Reading a nanobody interface on a phage tape measure chaperone, one change at a time

The surface in question is largely greasy: helices lined with nonpolar and aromatic side chains, plus a neighboring loop that adds positive charge. It belongs to the tape measure chaperone from Eclunavirus (the chain shown may be one domain of it), and the binder is a nanobody of 117 residues, which meets it with its three variable loops, CDR1, CDR2 and CDR3.

Target sequence: MAKMKLTIKKRPNFNLKLELQMPDTDDLAVVNLTVEHRKAKELGALFNAPPEERLDDVTFFKEFVKGWDLEEEFNDENIREVIEWFPNIMVTFTYEYMKALTGQRVKN
Starting binder sequence: QVQLQESGGGLVQPGGSLRLSCAASGFLIGVLYLRWYRQAPGEEREFVAFIDPVDGSTNYADSVKGRFTISRDNGKNTLYLQMNSLKPEDTAVYFCVAQLGFYPESWGQGTQVTVSS

Structure prediction before any mutation:
């Protein structure tokens, strides 16, 4: 069990695991995202933006997510396909991301 | 969705104090953008207080600064509004509001606060 010294330098990207319910099985579908560690004020600017300043879903997703472990290439077309196939992924991502940043994530 | 239940409202004399509670279920409140709003009879809903889930920073409407304090207890999954030095113009139905990121807000049903002599 390792510890590291706290630093104020930009933190590295980190892994965020999402588990999604599937309509045809009791198994959870798993995707591992590579996500950017954002500062509190950056999150406020993105999440609390007025409706007229909000980014479209693909652009918003890319503000946080920099890669994934899916077979498909990480690009705008495939990101849109993922969002359209799994309409709850954005809410699930947001919840898991916020748990990670606020120290409320519990490993299973 | 998050479910919200306010309590702690009532009748109080001017200068008095009340503490409102908002119990949440469905999501951990520690990850939610949390606000209090109020609505007086015949008026639109008015922002009262905000607490940021990430850095814990707070904001208040000018009309309540120095008198009201927003806080939360993540272990009890409960949001609070401590109201001191209450005035008749604070009379309203008070709502707690929770939001995950920019997704639609969840509103409680409200609790009545009445300040009168």
């Amino acid at each position: 069990m390792a510890k590291m010294k706290l630093t104020i330098k930009k933190r590295p990207n980190f892994n965020l695991k999402l588990e999604l319910q599937m309509p045809d099985t009791d198994d959870l579908a798993v995707v591992n995202l590579t996500v950017e560690h954002r500062k509190a004020k950056e999150l406020g600017a993105l999440f609390n933006a007025p409706p007229e300043e909000r980014l479209d879903d693909v652009t918003f997703f890319k503000e946080f997510v920099k890669g994934w472990d899916l077979e498909e290439e990480f690009n705008d077309e495939n990101i849109r396909e993922v969002i359209e196939w799994f309409p709850n992924i954005m809410v699930t991502f947001t919840y898991e991301y916020m748990k990670a940043l606020t120290g409320q994530r519990v490993k299973n | 969705q998050v479910q919200l239940q306010e309590s702690g409202g009532g009748l109080v004399q001017p200068g008095g104090s009340l503490r409102l509670s908002c119990a949440a279920s469905g999501f951990l409140i520690g990850v939610l953008y949390l606000r209090w709003y109020r609505q007086a009879p015949g008026e639109e809903r008015e922002f009262v207080a905000f607490i940021d889930p990430v850095d814990g920073s707070t904001n208040y409407a000018d009309s309540v600064k120095g008198r009201f304090t927003i806080s939360r207890d993540n272990g009890k999954n409960t949001l609070y509004l401590q109201m001191n030095s209450l005035k008749p113009e604070d009379t309203a139905v008070y709502f707690c509001v929770a939001q995950l990121g920019f997704y639609p807000e969840s509103w409680g049903q409200g609790t009545q606060v009445t300040v009168s002599s």

Both chains are numbered sequentially from their first residue, so binder numbers follow no antibody scheme. Structures and binding effects alike are a prediction model's estimates, plausible perhaps, but not measured.

In the starting model, the binder covers target residues A40, L43 and F47 on one helical stretch, R54 in a loop, F60, and a long helical run from M90 to K99. Binder CDR1 lies along Y95, M98 and K99, with Y33 reaching F47. CDR2 sits over A40, L43 and M98. CDR3 places L100 on T94 and Y95, F102 by F47, R54 and F60, and Y103 on M90, V91 and T94. Each variant below changes the parent sequence, meaning the best design so far. Try to guess each answer before reading on.

1. What happens when a glycine in the middle of CDR3 gains a side chain? The change is G101V. In the parent sequence, G101 only grazes target residues F47 and T94, while its neighbors L100 and F102 make the fuller contacts. Result: computed binding goes down by a large margin, and the parent sequence stays. The model finds no dependable placement for this variant, so there are no new contacts to read. A likely reason is size: valine puts branched bulk where glycine had none.

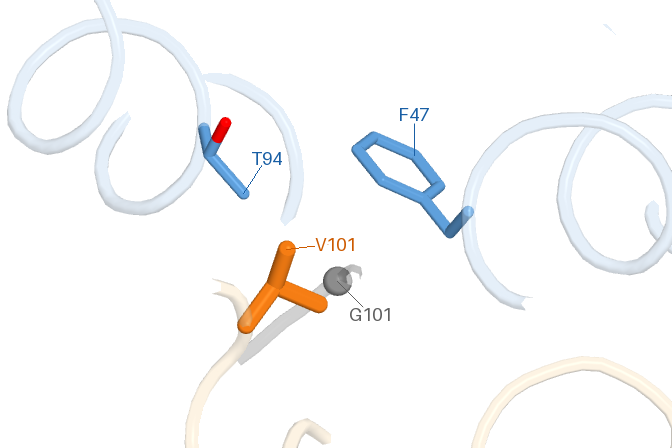
Close-up of G101V, with the old side chain in gray, the new one in orange and target residues F47 and T94 in blue. Only one of the repeated predictions is pictured each time, with dashes for its possible hydrogen bonds; some don't hold up in repeat predictions, and the text doesn't count them.

2. Can three loops be altered together? This variant is F27Y/V54L/F102W. In CDR1, F27 packs against Y95; in CDR2, V54 touches A40, L43 and M98; in CDR3, F102 lies against F47, R54 and F60, with backbone hydrogen bonds to F47 and R54. Result: the calculation favors the trio, which becomes the parent sequence. Y27 and L54 keep the contacts of the residues they replace. W102 extends to L46 and L55 and keeps the backbone bond to R54, but not the one to F47. P53 no longer touches M98, nor D55 A40. The wider reach of a larger aromatic may help, but the three changes came together, so none can be credited alone.

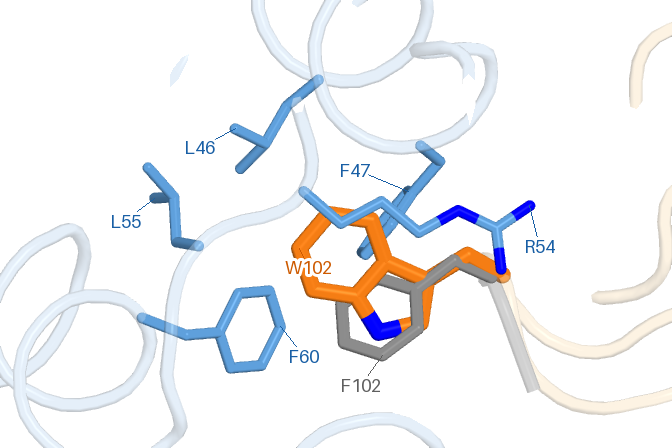
Close-up of F102W with target residues L46, F47, R54, L55 and F60.

3. Would an aromatic ring serve better than leucine at the start of the CDR3 contact? The change is L100Y. L100 rests on target residues T94 and Y95. Result: this one is strongly disfavored by the calculation, and the parent sequence is kept. Again no trustworthy pose emerges, so the contacts of Y100 are unknown. Tyrosine is larger than leucine and carries a polar hydroxyl, and either property could be unwelcome here.

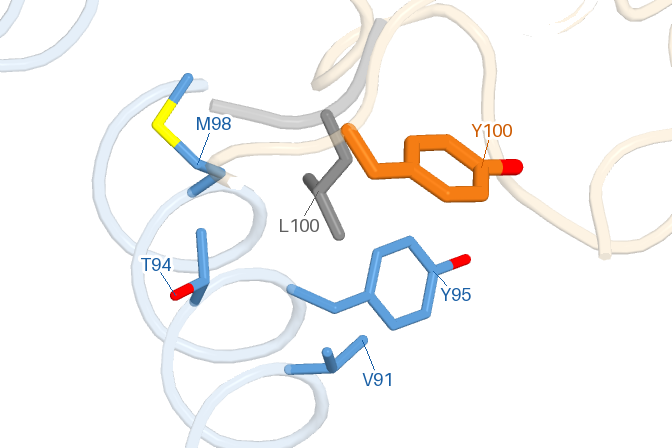
Close-up of L100Y, laid onto the earlier design's pose, with target residues V91, T94, Y95 and M98.

4. What does a long, charged side chain do at a glycine in CDR1? The change is G30R. G30 comes close to T102 and Q104 of the target without making much of either. Result: computed binding is essentially unchanged, so G30 remains. R30 does form a hydrogen bond to T102 and packs against it, and P53 regains M98, while V31 gives up Q104. The contacts don't say why an added hydrogen bond brings no predicted gain.

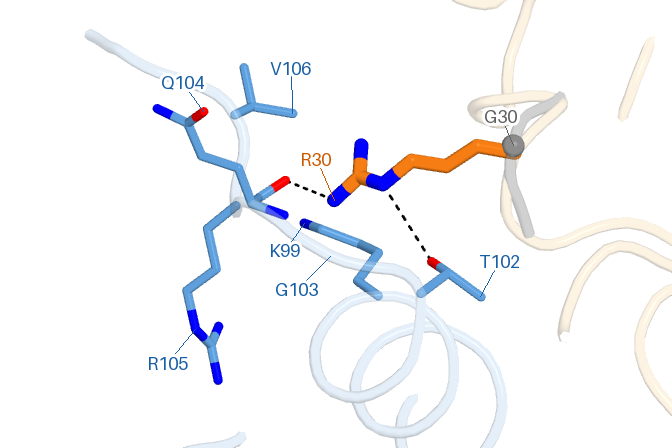
Close-up of G30R with target residues K99, T102, G103, Q104, R105 and V106.

5. Is there room for an aromatic residue near the end of CDR3? The change is P104Y. P104 has no lasting contact with the target, though its neighbor Y103 does. Result: computed binding goes up, and Y104 joins the parent sequence. The new tyrosine packs on V91, a contact Y103 gives up along with T94. Elsewhere, Y33 and P53 both reach M98, and R35 hydrogen-bonds to N48. An aromatic side chain against a nonpolar valine is a reasonable explanation, though the shifts elsewhere may contribute.

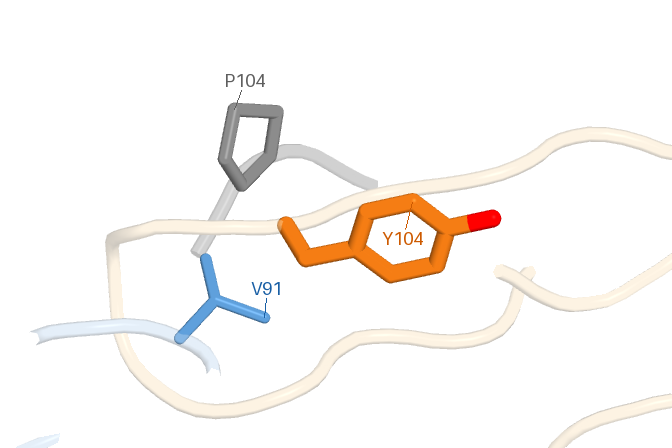
Close-up of P104Y, with the old binder laid onto the new pose, and target residue V91.

6. Does a bulkier side chain improve the edge of CDR1? The change is L28W. L28 packs on K99, and its backbone hydrogen-bonds to Y95. Result: no real difference is predicted, and L28 stays. W28 keeps the backbone bond, which doesn't depend on the side chain, but trades K99 for T102 and Q104. P53 loses M98. One contact set seems to stand in for the other.

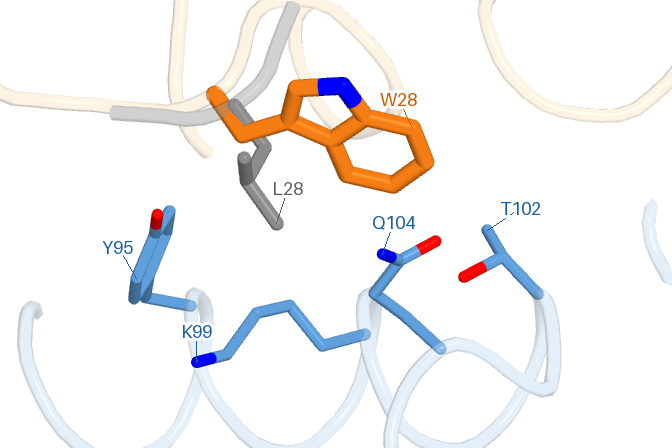
Close-up of L28W with target residues Y95, K99, T102 and Q104.

7. Does position 102 need an aromatic ring? The change is W102I. W102 now packs on L46, F47, R54, L55 and F60, and its side chain hydrogen-bonds to the backbone of L46. Result: the calculation rates the two about equally, so W102 is retained. I102 covers less, keeping F47, R54 and F60, but a backbone-to-backbone hydrogen bond with F47 appears. Isoleucine is also nonpolar, which may be enough for this greasy part of the target.

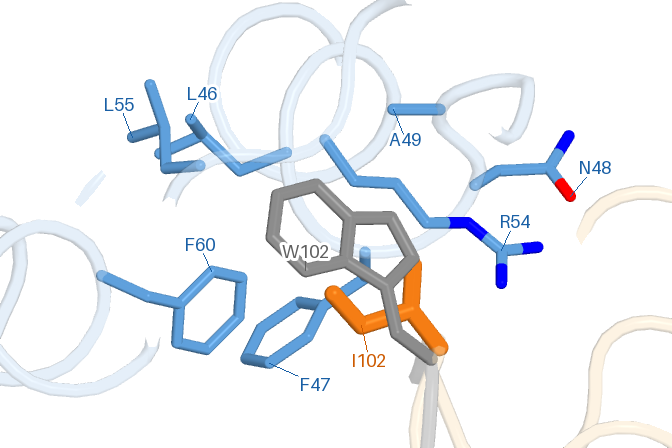
Close-up of W102I with target residues L46, F47, N48, A49, R54, L55 and F60.

8. Could a small polar residue replace the tyrosine in the middle of the interface? The change is Y33N. Y33, in CDR1, packs on G44, F47 and M98. Result: computed binding goes down, and the parent sequence is unchanged. N33 scarcely reaches the target, coming near only N48. In CDR3, the Q99 side chain loses its hydrogen bond to the backbone of F47, and W102 leaves L46. The probable cause is that a short, polar side chain can't replace the broad ring against F47 and M98.

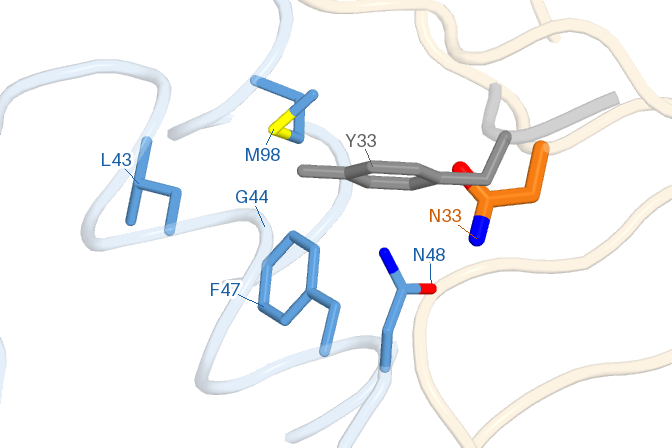
Close-up of Y33N with target residues L43, G44, F47, N48 and M98.

9. What if leucine 100 becomes a flexible, positively charged residue? The change is L100K. L100 still packs on T94 and Y95. Result: a steep drop is predicted, and L100 stays. K100 only skims V91, T94 and Y95. Nearby Y103 loses its hydrogen bond to D57 and its packing on F60 and M90, turning to R54 instead; V31 gains T102 and F50 gains N48. Burying lysine's charge among mostly nonpolar neighbors is likely to be costly.

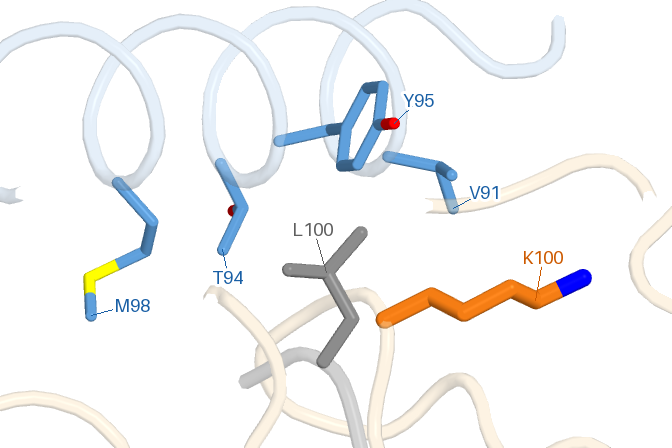
Close-up of L100K with target residues V91, T94, Y95 and M98.

10. How does the interface take three changes at its aromatic and leucine contacts? The variant is Y27D/Y33F/L100F. Y27 packs on Y95, Y33 on G44, F47 and M98, and L100 on T94 and Y95. Result: the combination is heavily disfavored by the calculation and is not carried forward. The model offers no reliable pose, so new contacts can't be described. D27 swaps an aromatic ring for a negative charge and F100 is bulkier than leucine, but this variant can't show which change does the damage.

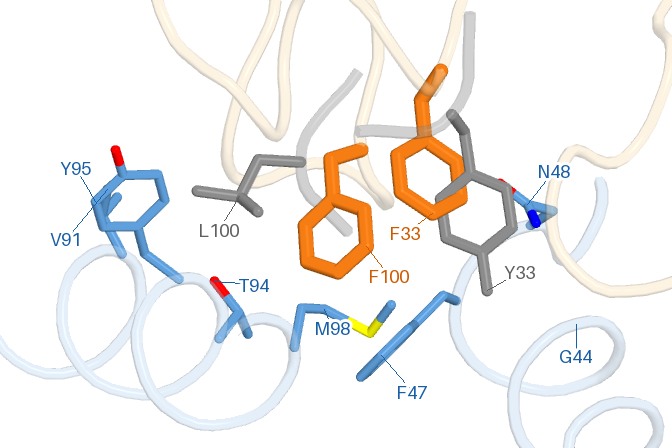
Close-up of Y33F and L100F with target residues G44, F47, N48, V91, T94, Y95 and M98.

11. Is a side-chain hydrogen bond from CDR3 worth keeping? The change is Q99S. The side chain of Q99 bonds to the backbone of F47. Result: computed binding goes up, and S99 enters the parent sequence. Serine makes no lasting contact of its own, so the bond to F47 is gone. L28 also leaves K99, and W102 leaves L46 and L55. On contacts alone one would expect the opposite, and they don't explain the gain.

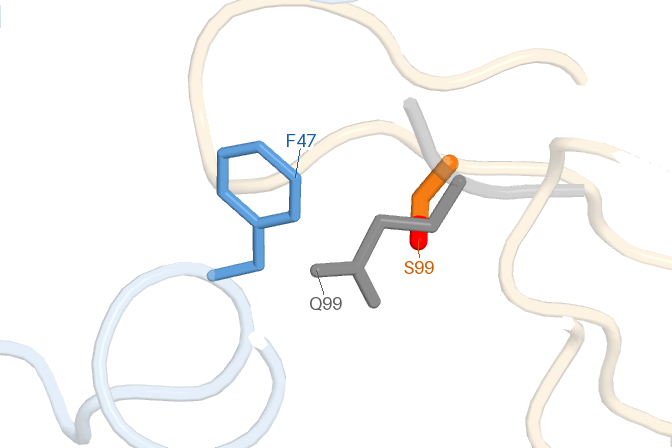
Close-up of Q99S with target residue F47.

12. Would threonine, small but partly nonpolar, do at position 33? The change is Y33T. In the current parent sequence, Y33 packs on G44, F47, N48 and M98. Result: this variant is disfavored by the calculation, and Y33 stays. T33 barely meets N48, and R35 loses its hydrogen bond to that same residue. F50 now packs on N48 and W102 on F47, without making up the difference. As with asparagine, the short side chain probably leaves too much of the surface uncovered.

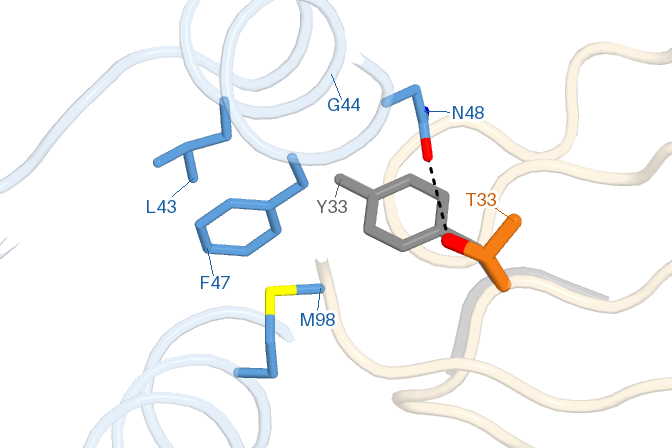
Close-up of Y33T with target residues L43, G44, F47, N48 and M98.

13. Does the hydroxyl of tyrosine 27 matter? The change is Y27F, which removes it and leaves the ring. Y27 packs on V91 and Y95. Result: computed binding holds level, and Y27 is kept. F27 touches the same two residues. The ring, rather than the hydroxyl, is presumably what counts in these contacts.

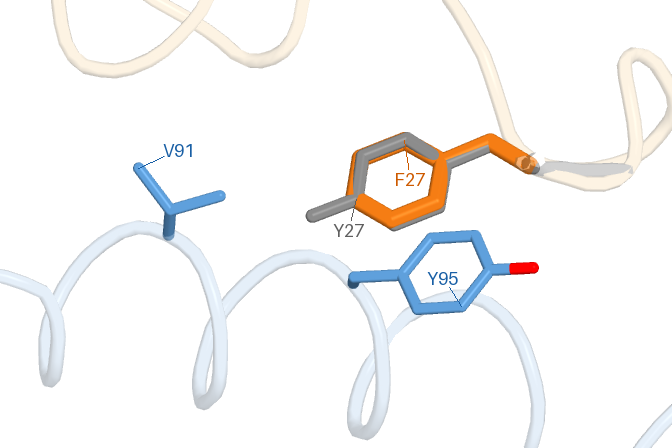
Close-up of Y27F with target residues V91 and Y95.

14. Can a residue away from the target influence binding? The change is L34T, in CDR1. L34 has no steady contact with the target. Result: the prediction barely moves, and L34 remains. T34 doesn't touch the target either, so a more polar side chain here has little at the interface to improve or disturb.

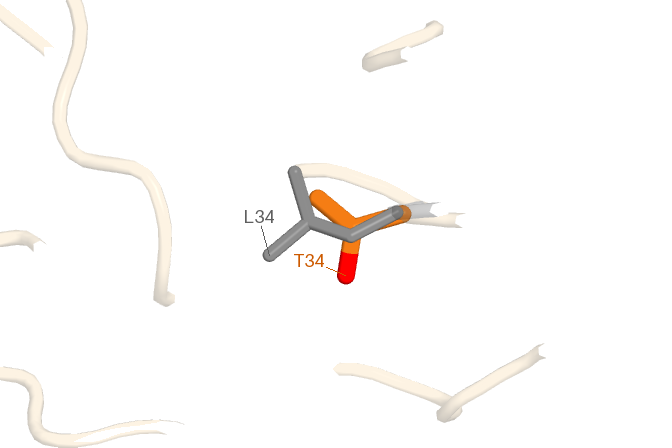
Close-up of L34T, where no target residue is close enough to be drawn.

15. Do several modest CDR1 changes add up? The variant is Y27F/I29L/L34T. Y27 packs on V91 and Y95, while I29 and L34 make no steady contact. Result: neither favored nor disfavored, the trio leaves the parent sequence in place. F27 holds V91 and Y95, the other two new residues stay clear of the target, and L32 gains packing on Y95. That extra contact brings no visible benefit, perhaps because the main contacts are otherwise unaltered.

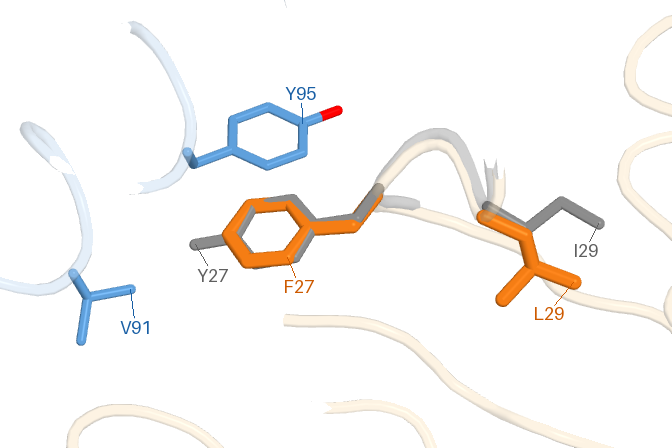
Close-up of Y27F and I29L with target residues V91 and Y95.

16. What does I29L do by itself? I29 has no steady contact with the target, and leucine is a nonpolar residue of the same size. Result: computed binding is about the same, and I29 stays. L29 makes no target contact either. So conservative a swap, away from the interface, would be expected to matter little.

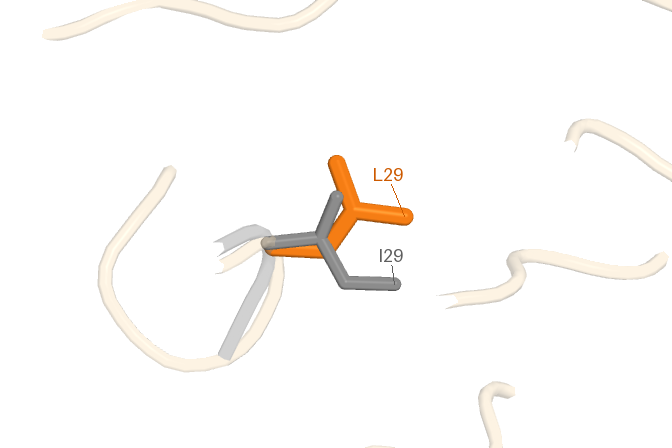
Close-up of I29L, where no target residue is close enough to be drawn.

17. Could a long side chain succeed at position 33 if it is charged? The change is Y33R. Y33 packs on G44, F47, N48 and M98. Result: computed binding falls sharply, and Y33 is retained. R33 reaches the target, packing on F47 and hydrogen-bonding to N48, but G44 and M98 are lost. R35 no longer bonds to N48, while W102 gains L55. Length alone appears insufficient: arginine brings charge to a place where the tyrosine ring lay on mostly nonpolar residues.

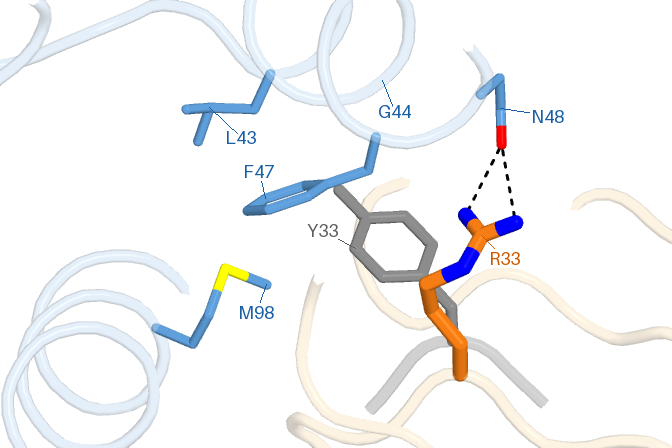
Close-up of Y33R with target residues L43, G44, F47, N48 and M98.

18. Is tryptophan at 102 still distinguishable from a smaller aromatic? The change is W102F. In the current parent sequence, W102 packs on R54 and F60. Result: the calculation sees no meaningful difference, and W102 stays. F102 keeps R54, leaves F60 and picks up A49 and P51. Both side chains are aromatic and largely nonpolar, which may be why one can replace the other.

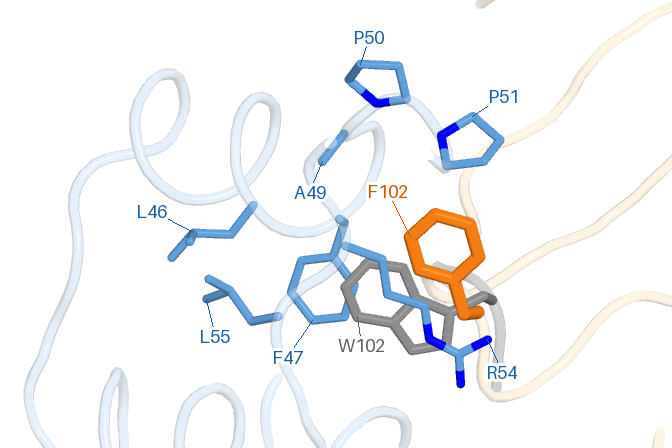
Close-up of W102F with target residues L46, F47, A49, P50, P51, R54 and L55.

19. Does the shape of a nonpolar side chain matter at position 28? The change is L28I. L28 now contributes only its backbone hydrogen bond to Y95. Result: computed binding is flat, and L28 is kept. I28 makes the same backbone bond, so the swap leaves the one listed contact intact.

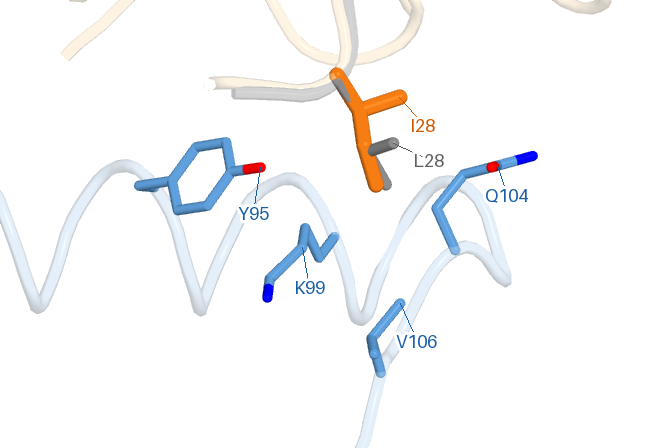
Close-up of L28I with target residues Y95, K99, Q104 and V106.

The best design overall is the parent sequence left after the last variant. It carries F27Y, V54L, Q99S, F102W and P104Y, and its predicted improvement over the starting binder is large.

Final binder sequence: QVQLQESGGGLVQPGGSLRLSCAASGYLIGVLYLRWYRQAPGEEREFVAFIDPLDGSTNYADSVKGRFTISRDNGKNTLYLQMNSLKPEDTAVYFCVASLGWYYESWGQGTQVTVSS

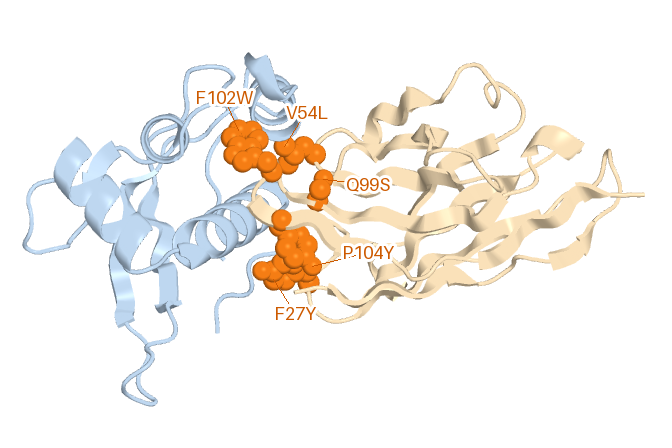
The whole final complex, with the target in pale blue, the binder in pale orange and the side chains that differ from the start as orange spheres.

What does this target want from a binder? The predictions favor nonpolar and aromatic side chains set against its greasy helices, with two positions mattering most. At 33, keep tyrosine, which covers G44, F47, N48 and M98: asparagine, threonine and arginine all lower computed binding, and phenylalanine was tried only within a losing trio. At 100, keep leucine on T94 and Y95: tyrosine and lysine each cost a great deal, and phenylalanine appeared only in that same trio. Glycine at 101 also looks worth keeping, though valine is the only replacement tried.

Other positions are more forgiving. At 27, an aromatic ring on V91 and Y95 suits, with or without the hydroxyl; aspartate remains doubtful, having been tried only in company. At 102, tryptophan, phenylalanine and isoleucine come out about equal when swapped singly, so a sizeable nonpolar side chain seems sufficient. Leucine at 54 fits A40, L43, M98 and L101, but its own contribution was never separated. Tyrosine at 104 is favored over proline, and serine at 99 over glutamine, for reasons the contacts leave open. Positions 28, 29, 30 and 34 tolerate the changes tried. Y103, which meets D57, F60 and M90 in the final model, was never varied, so its importance is untested.

What to avoid, on these predictions, is charge at 33 or 100, small polar residues at 33, and added bulk at 101. Nor should a new hydrogen bond be assumed to help: R30 gained one without benefit, and S99 gave one up in a variant that was favored.